# Reshaping a nanobody against a Gem-associated protein

Our target was Gem-associated protein 7-like isoform X2 from Diaphorina citri, or possibly one domain of it.

Target sequence: MDVDRTSSRSDEEIAAEMREKFLKTMSSLSGQPCTINMFERTVVTAEFQGTNSDLTEFYVRNLKTPIGTFHEHALLRVDDIVDIEI

Starting nanobody: QVQLVESGGGLVQPGRSLRLSCAASGYDLFLRRTAWYRQAPGKQRELVASIAFFGRTRYADSVKGRFTISRDNGKNTVYLQMNSLKPEDTAVYYCNVRHEEYWGQGTQVTVSS

The two are predicted to dock like this:
């Protein structure tokens, strides 16, 4: 009989809350560089600008790669991102 | 230090359900890719389900429609709801965080008559 009311939310509702929290957090950090860890052990820094409506592409500014390449504007595939450090 | 502790495994009959949990400590799961993998005897470890850093879920074809991965940020815990279990789901199930970087010790799931 130890059912927490928060545990009764559907998995879909929890996923939507995670997406909303993510978007609010990234919007609040607009203009600040974030570290983006990508698959294949690639680490970049960039400033979040936005995402498309289905959350498959991230638009970033001032992308810097480990070898020193710089892109003023870049599009990152969301499926290539492992995590974001803020 | 990062610790991942899986629980919820067991022996069940075909057609039944199990819910696996992976509690993380020393590491916040927010903005991290998390996943469940499984390994059956004599087979390679395979991806079962994942949650992208922002929440989108993906599933292996063999479990689509039967398994659901979810994450509760308030409890820093990842779940795998496994419905309509089949004998081929028998395996050790591993929690993974940050794409192959942090692993739990695994929890055994056995589906047998």
């Amino acid at each position: 009989m130890d059912v927490d009311r928060t545990s009764s939310r559907s998995d879909e509702e929890i996923a939507a809350e995670m997406r909303e929290k993510f978007l609010k957090t990234m919007s609040s950090l607009s203009g600040q560089p974030c570290t983006i860890n990508m698959f294949e052990r690639t680490v970049v820094t960039a400033e979040f600008q936005g995402t498309n409506s289905d959350l498959t592409e991230f638009y970033v500014r001032n992308l810097k790669t480990p070898i020193g390449t710089f892109h003023e504007h870049a599009l990152l595939r969301v499926d290539d991102i492992v995590d974001i450090e803020i | 230090q990062v610790q991942l502790v899986e629980s919820g495994g067991g022996l069940v009959q075909p057609g039944r359900s199990l819910r696996l949990s992976c509690a993380a400590s020393g590491y916040d799961l927010f903005l991290r890719r998390t996943a469940w993998y499984r390994q059956a005897p004599g087979k390679q470890r395979e991806l079962v389900a994942s949650i992208a850093f922002f929440g989108r879920t993906r599933y292996a074809d063999s479990v689509k429609g039967r398994f659901t991965i979810s994450r509760d940020n308030g409890k820093n815990t990842v779940y795998l709801q496994m419905n309509s279990l089949k004998p081929e789901d028998t395996a050790v199930y591993y929690c993974n965080v940050r794409h192959e970087e942090y692993w739990g010790q695994g929890t055994q799931v056995t589906v047998s008559s």

The site brought helices and strands together. Target residues F22, F58, V78, I81 and I84 formed a hydrophobic patch, with F39 and V82 alongside and the acidic D79, D83 and E85 nearby. Numbering ran sequentially along each chain, without an antibody scheme.

All the structures and outcomes here came from computer prediction, and none was measured. Each candidate was built from the running best, initially the starting nanobody, and compared with it.

## 1. Positions 33 and 55

We began with R to L at position 33 in CDR1 and G to W at position 55 in CDR2. The arginine had rested against target F39 and V82, making a backbone hydrogen bond to V82, while the glycine had grazed target A15 and M18.

Computed binding went down sharply, and no reliable pose emerged. Tryptophan may have been too bulky, but either substitution could have been responsible.

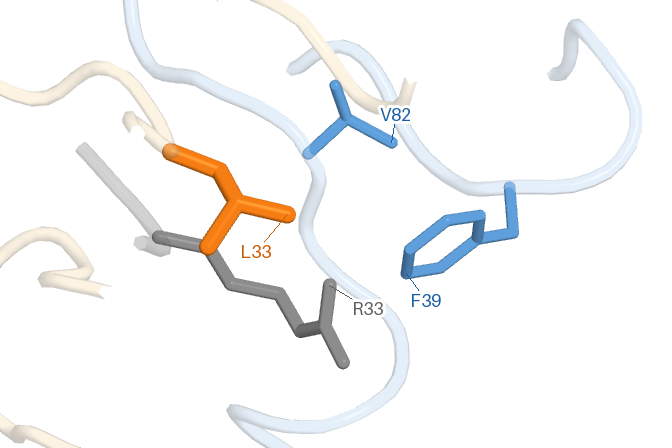
R to L at position 33 beside target F39 and V82, with the old side chain gray, the new one orange and target residues blue. Here and below, any dashes link polar atoms that lie close in one sampled model; some don't hold up in repeat predictions, and the text doesn't count them.

## 2. Position 53

Next came F to Y at position 53 in CDR2, where the ring had sat among target F22, F58, V78, I81 and I84.

This candidate was predicted to bind far worse and could not be placed with confidence. Only a hydroxyl had been added, suggesting that the patch lacked the room or a hydrogen-bond partner for it.

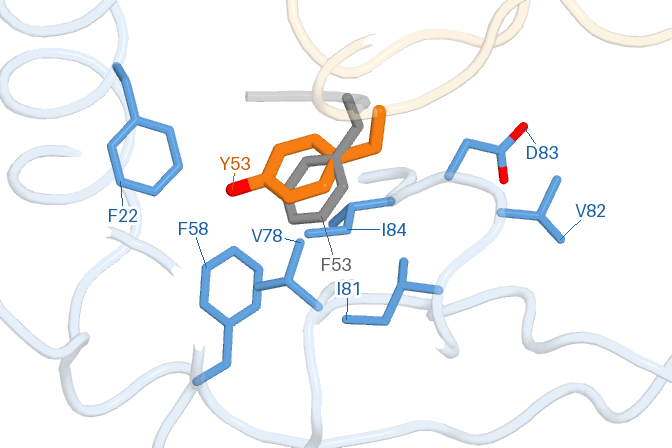
F to Y at position 53, with target F22, F58, V78 and I84.

## 3. Positions 33 and 53

R to Y at position 33 accompanied F to D at position 53. The arginine had contacted target F39 and V82, and the phenylalanine the hydrophobic patch.

The modelled interface deteriorated severely, leaving no trustworthy pose. Burying a charge is costly, so aspartate was a plausible cause, though the tyrosine could have contributed.

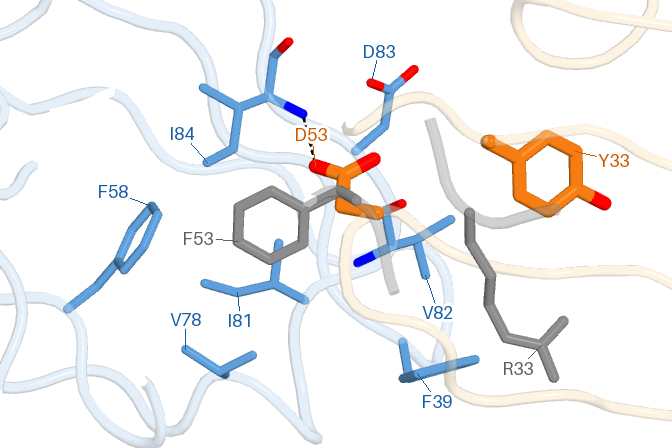
R to Y at position 33 and F to D at position 53, with target F39, F58 and V82.

## 4. Position 32

In CDR1, R to Y at position 32 replaced an arginine that had leaned on target D83 and hydrogen-bonded to the backbone of I84.

Computed binding fell a long way, and the placement became uncertain. A flexible, positive side chain probably suited this acidic edge better than a neutral ring.

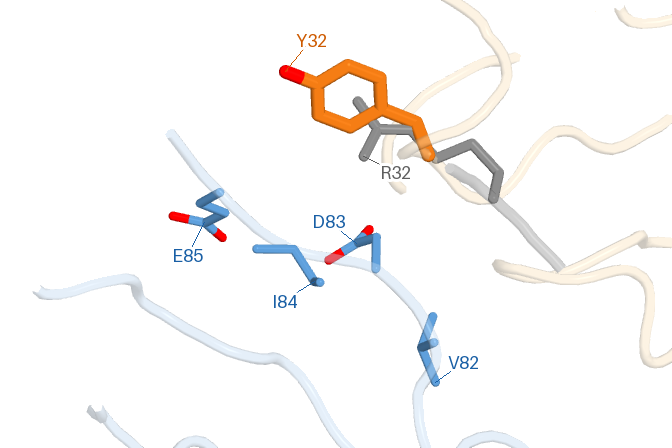
R to Y at position 32, with target D83, I84 and E85.

## 5. Positions 53 and 54

This candidate paired F to N at position 53 with F to M at position 54. Binder F53 had occupied the hydrophobic patch, and F54 had touched target F22, L55 and V78.

The prediction was for much worse binding, without a dependable pose. Methionine kept a hydrophobic character, making the polar asparagine the likelier suspect.

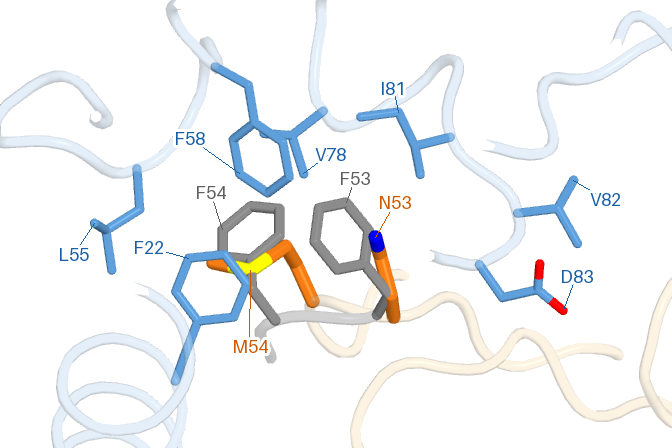
F to N at position 53 and F to M at position 54, with target F22, L55 and F58.

## 6. Positions 33 and 56

Here we had R to H at both positions 33 and 56. Binder R33 had lain against target F39 and V82. Binder R56, in CDR2, had formed a salt bridge with target D79 and hydrogen bonds to the backbone of D54 and L55.

The modelled interface deteriorated greatly, with no convincing arrangement. Histidine, shorter and mostly neutral, may have failed to replace either arginine.

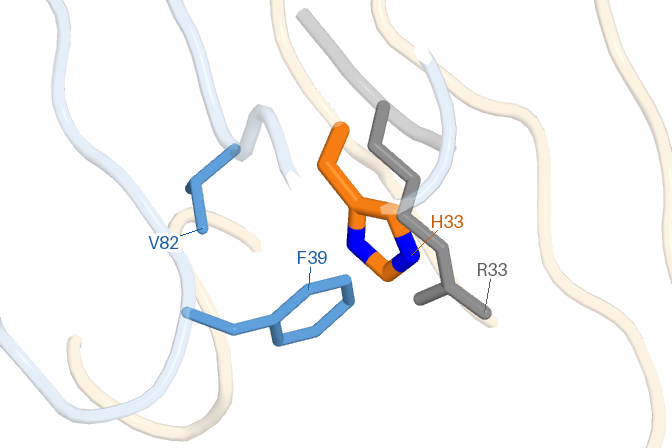
R to H at position 33, with target F39 and V82.

## 7. Positions 53 and 54

The substitutions were F to L at both positions 53 and 54. Both rings had touched target F22 and V78, with the first also reaching F58, I81 and I84, and the second L55.

This candidate was predicted to bind better and became the running best. Binder L53 kept the old contacts except target V78, while L54 kept its own and added target F58. Elsewhere, binder R32 and R56 lost their hydrogen bonds to target I84 and D54, respectively. Smaller hydrophobic side chains may have fitted together more comfortably, though neither could be credited alone.

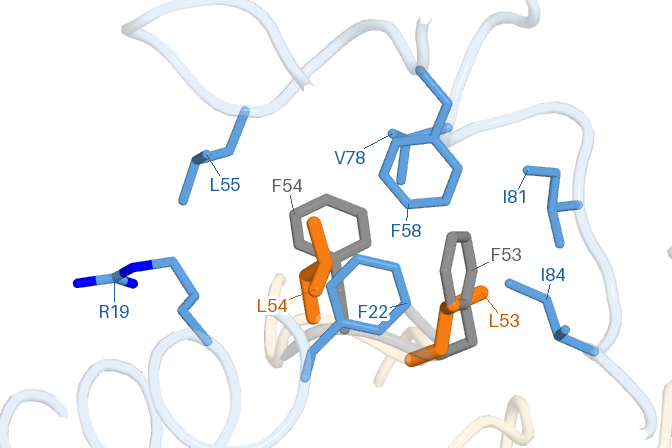
F to L at positions 53 and 54, with target F22, L55, F58 and I84.

## 8. Positions 30 and 55

F to Y at position 30, in CDR1, came with G to V at position 55. The ring had lain along target helix residues K21, F22 and T25, and the glycine had just brushed M18.

Computed binding dropped steeply, and the pose was unresolved. The added hydroxyl or the branched valine might have disturbed the fit against the helix.

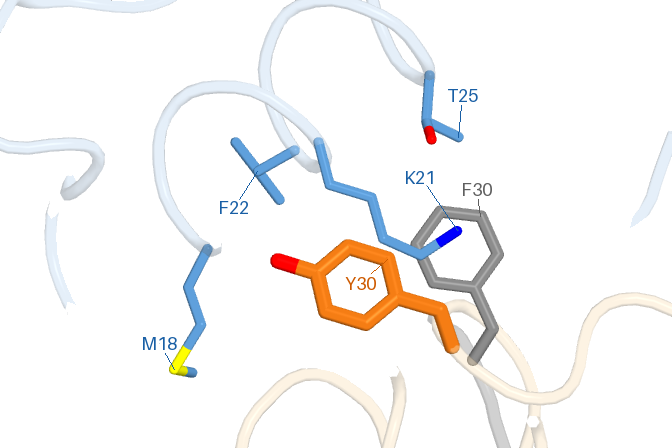
F to Y at position 30, with target K21, F22 and T25.

## 9. Positions 53 and 56

Next were L to D at position 53 and R to T at position 56. The leucine had nestled among target F22, F58, I81 and I84, while the arginine had only skimmed target T56 and D79.

Binding was predicted to be far worse, with no credible placement. As in candidate 3, a charge facing the hydrophobic patch was the likely problem.

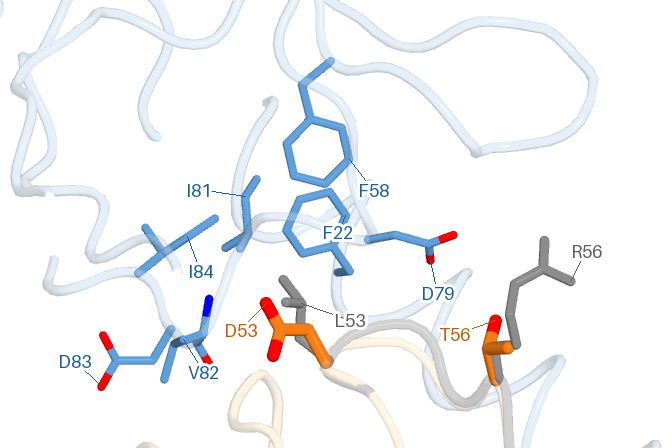
L to D at position 53 and R to T at position 56, laid onto the earlier pose, with target F22, F58 and D79.

## 10. Positions 53 and 54

L to R at position 53 was combined with L to F at position 54. Together, the leucines had covered the hydrophobic patch and target L55.

The modelled interface deteriorated badly and gave no reliable pose. Phenylalanine at 54 had been accommodated at the start, so suspicion fell mainly on the charge at 53.

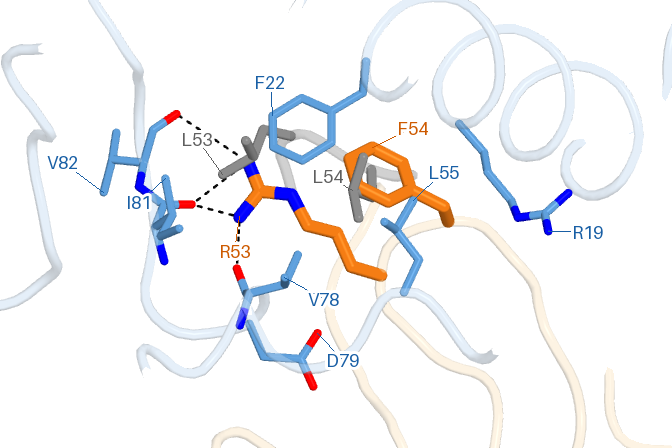
L to R at position 53 and L to F at position 54, with target F22, L55 and V78.

## 11. Positions 32 and 98

This candidate carried R to V at position 32 and R to T at position 98, in CDR3. Both arginines had made salt bridges to target D83, and binder R98 had also paired with target E85 and touched V82.

Computed binding went far down, leaving the arrangement in doubt. Removing positive charge opposite the acidic strand was a reasonable explanation.

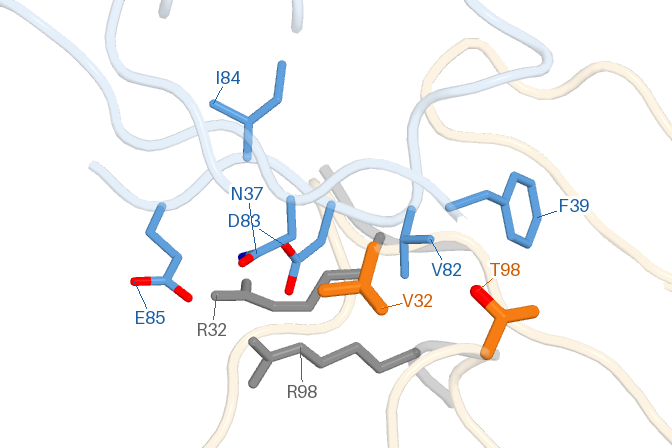
R to V at position 32 and R to T at position 98, with target D83 and E85.

## 12. Positions 33 and 55

R to E at position 33 arrived with G to N at position 55. The arginine had touched target F39 and V82, bonding backbone to backbone with the latter, and the glycine had grazed M18.

The modelled interface improved, making this the running best. In a shifted pose, binder E33 lay against target V82 and D83, with a backbone hydrogen bond to D83, while N55 scarcely reached target M18. Binder R32 gained a salt bridge to target E85, and binder L31 reached target M26. Binder F30 left target T25, and salt bridges from binder R58 and D72 to target D79 and R9 disappeared. The benefit may have come from this overall reseating.

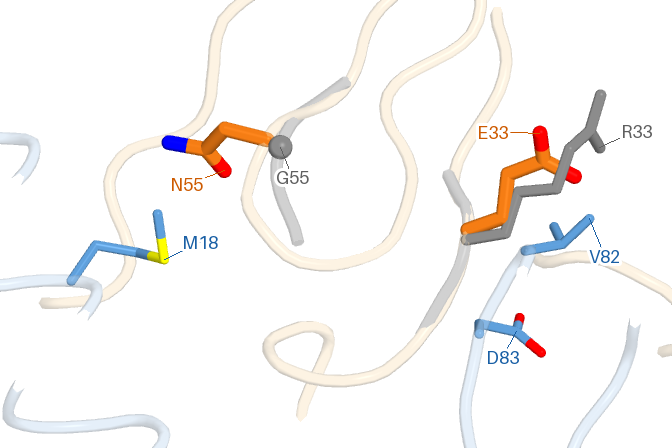
R to E at position 33 and G to N at position 55, with the old binder laid onto the new pose beside target M18, V82 and D83.

## 13. Position 54

L to G at position 54 removed a side chain that had contacted target M18, F22 and L55.

This candidate was predicted to bind much worse. The pose moved, and G54 formed a backbone hydrogen bond with target I81. Despite some new contacts elsewhere, binder L53 lost target F22 and binder R32 lost target E85. The leucine had probably helped hold the loop in place.

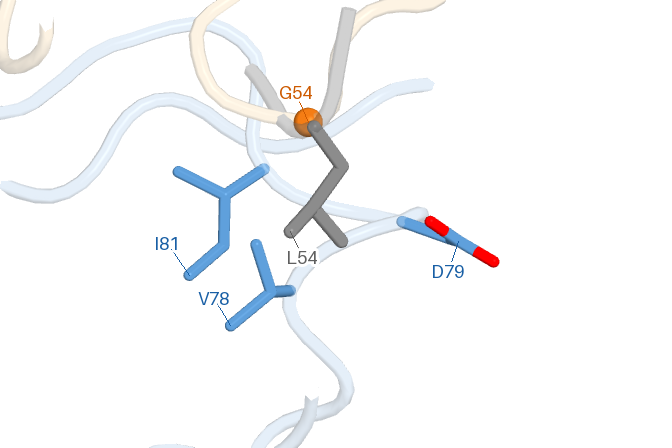
L to G at position 54, with the old binder laid onto the new pose beside target V78, D79 and I81.

## 14. Positions 52 and 53

In CDR2, A to V at position 52 joined L to F at position 53. The alanine had touched target V82. The leucine had contacted target F22, F58 and I84, with a backbone hydrogen bond to V82.

Computed binding declined heavily. Yet V52 still touched target V82, and F53 kept the leucine's contacts while spreading onto target V78, I81, V82 and D83. Binder L31 lost target M26, but the contacts did not readily explain so large a decline.

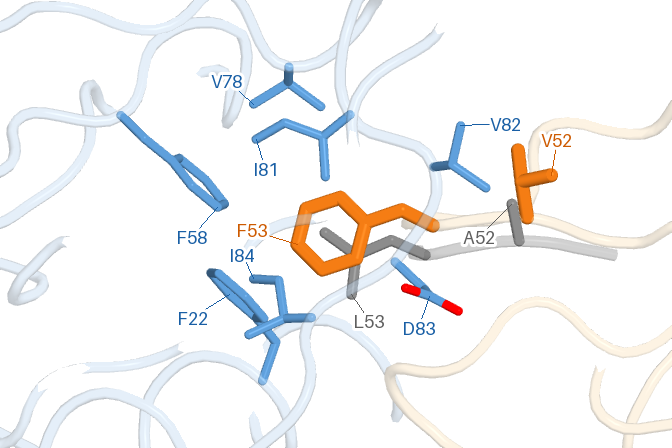
A to V at position 52 and L to F at position 53, with target F22, F58 and V82.

## 15. Positions 31 and 54

Then came L to S at position 31, in CDR1, and L to F at position 54. Binder L31 had touched target F22, M26, I84 and I86, with a backbone hydrogen bond to I84. Binder L54 had met target M18, F22 and L55.

The modelled interface deteriorated sharply. Serine kept the backbone bond and added another hydrogen bond to target I84, but lost the hydrophobic packing. Binder F54 exchanged target L55 for F58 and V78, and binder R32 stopped packing against target D83. Losing the leucine at 31 probably mattered, although its effect was not isolated.

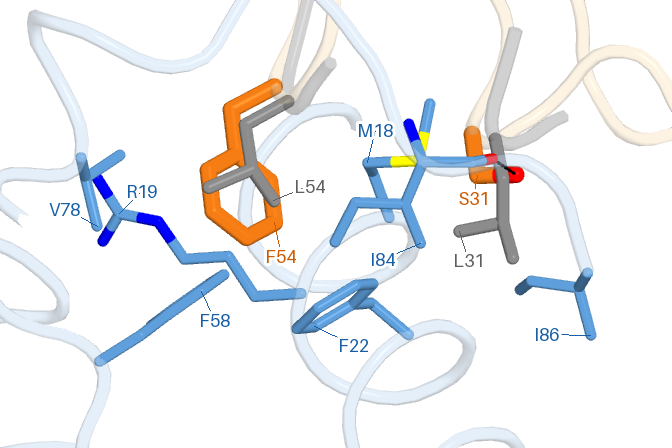
L to S at position 31 and L to F at position 54, with target F22, I84 and I86.

## 16. Positions 32 and 55

R to Y at position 32 was paired with N to F at position 55. The arginine had formed salt bridges with target D83 and E85, and the asparagine had lightly touched M18.

Predicted binding was far worse, and no pose could be trusted. This echoed candidate 4 and pointed to the lost charge, though bulk at 55 may also have hurt.

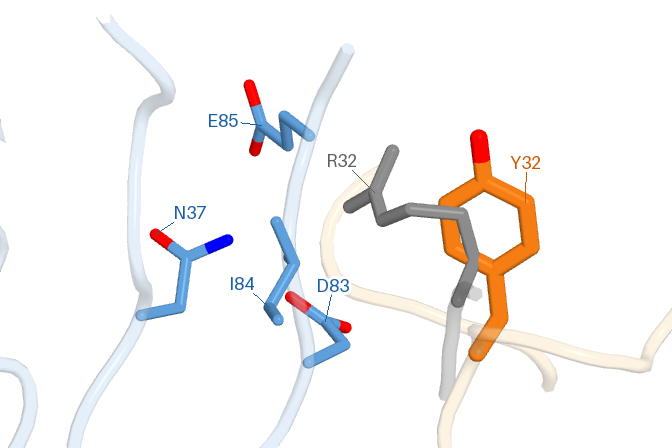
R to Y at position 32, with target D83 and E85.

## 17. Positions 30 and 54

F to Y at position 30 accompanied L to F at position 54. The original ring had rested on target K21 and F22, and the leucine on target M18, F22 and L55.

Computed binding went down. Binder Y30 kept the same partners, while F54 traded target M18 for F58 and V78. Binder L53 lost target F22, and binder L31 lost target M26. The larger ring at 54 may have displaced its neighbour, but the tyrosine could not be cleared.

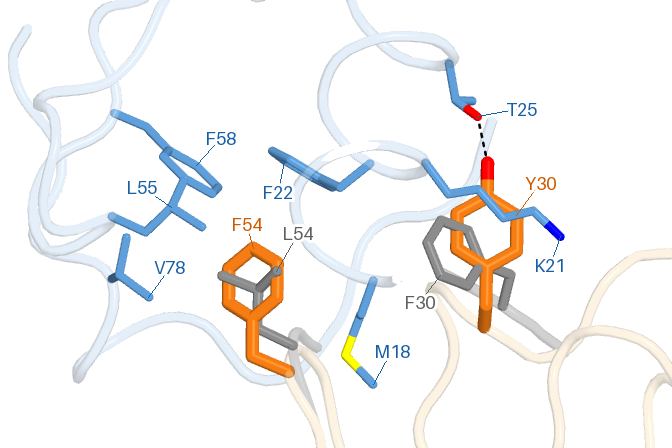
F to Y at position 30 and L to F at position 54, with target K21, F22 and F58.

## 18. Position 52

A to L at position 52 enlarged a side chain that had touched only target V82.

Computed binding went up, and this candidate became the running best. Binder L52 held target V82 and also reached F39, although binder L31 lost target M26 and binder R98 lost target V82. Leucine probably covered hydrophobic surface beyond alanine's reach in this pose.

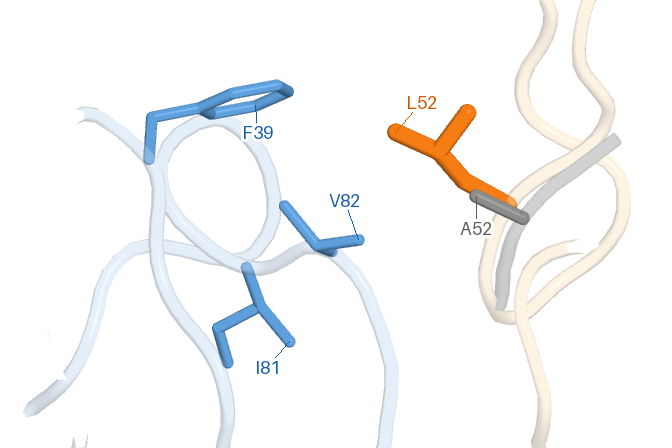
A to L at position 52, with target F39, I81 and V82.

## What the predictions favored

Candidate 18 was the overall best, predicted to bind far better than the start. It carried E33, L52, L53, L54 and N55 forward from candidates 7, 12 and 18, and its interface was modelled with confidence.

Final sequence: QVQLVESGGGLVQPGRSLRLSCAASGYDLFLRETAWYRQAPGKQRELVASILLLNRTRYADSVKGRFTISRDNGKNTVYLQMNSLKPEDTAVYYCNVRHEEYWGQGTQVTVSS

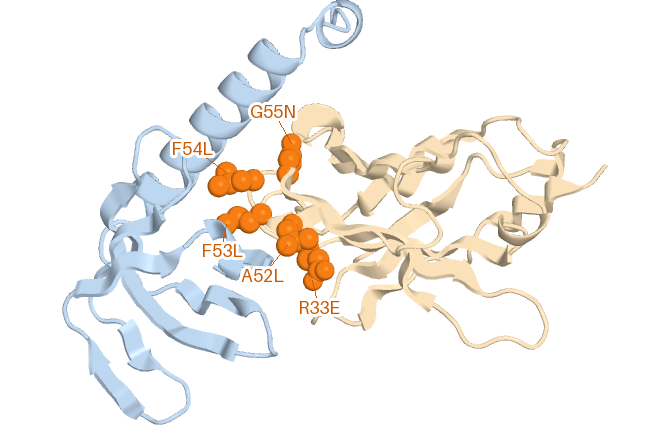
The whole final complex, with the target pale blue, the binder pale orange and side chains that differ from the start as orange spheres.

So what did this target want? The predictions favored leucines at binder positions 52 to 54: L52 against target F39 and V82, L53 against target F22, F58 and I84, and L54 against target M18, F22, L55 and F58. Binder F30 and L31 extended that hydrophobic cover, while the backbones of L31 and L53 hydrogen-bonded to the target strand at I84 and V82.

At the acidic edge, they favored arginine at binder position 32, facing target D83 and E85. Binder E33 and N55 were supported only as a pair.

The clearest things to avoid were tyrosine at binder positions 32 or 53 and glycine at 54, each tested alone. Combined substitutions also argued, less directly, against polar or charged residues at 53, serine at 31, tyrosine at 30, hydrophobic bulk at 55, and a return to phenylalanine at 53 or 54.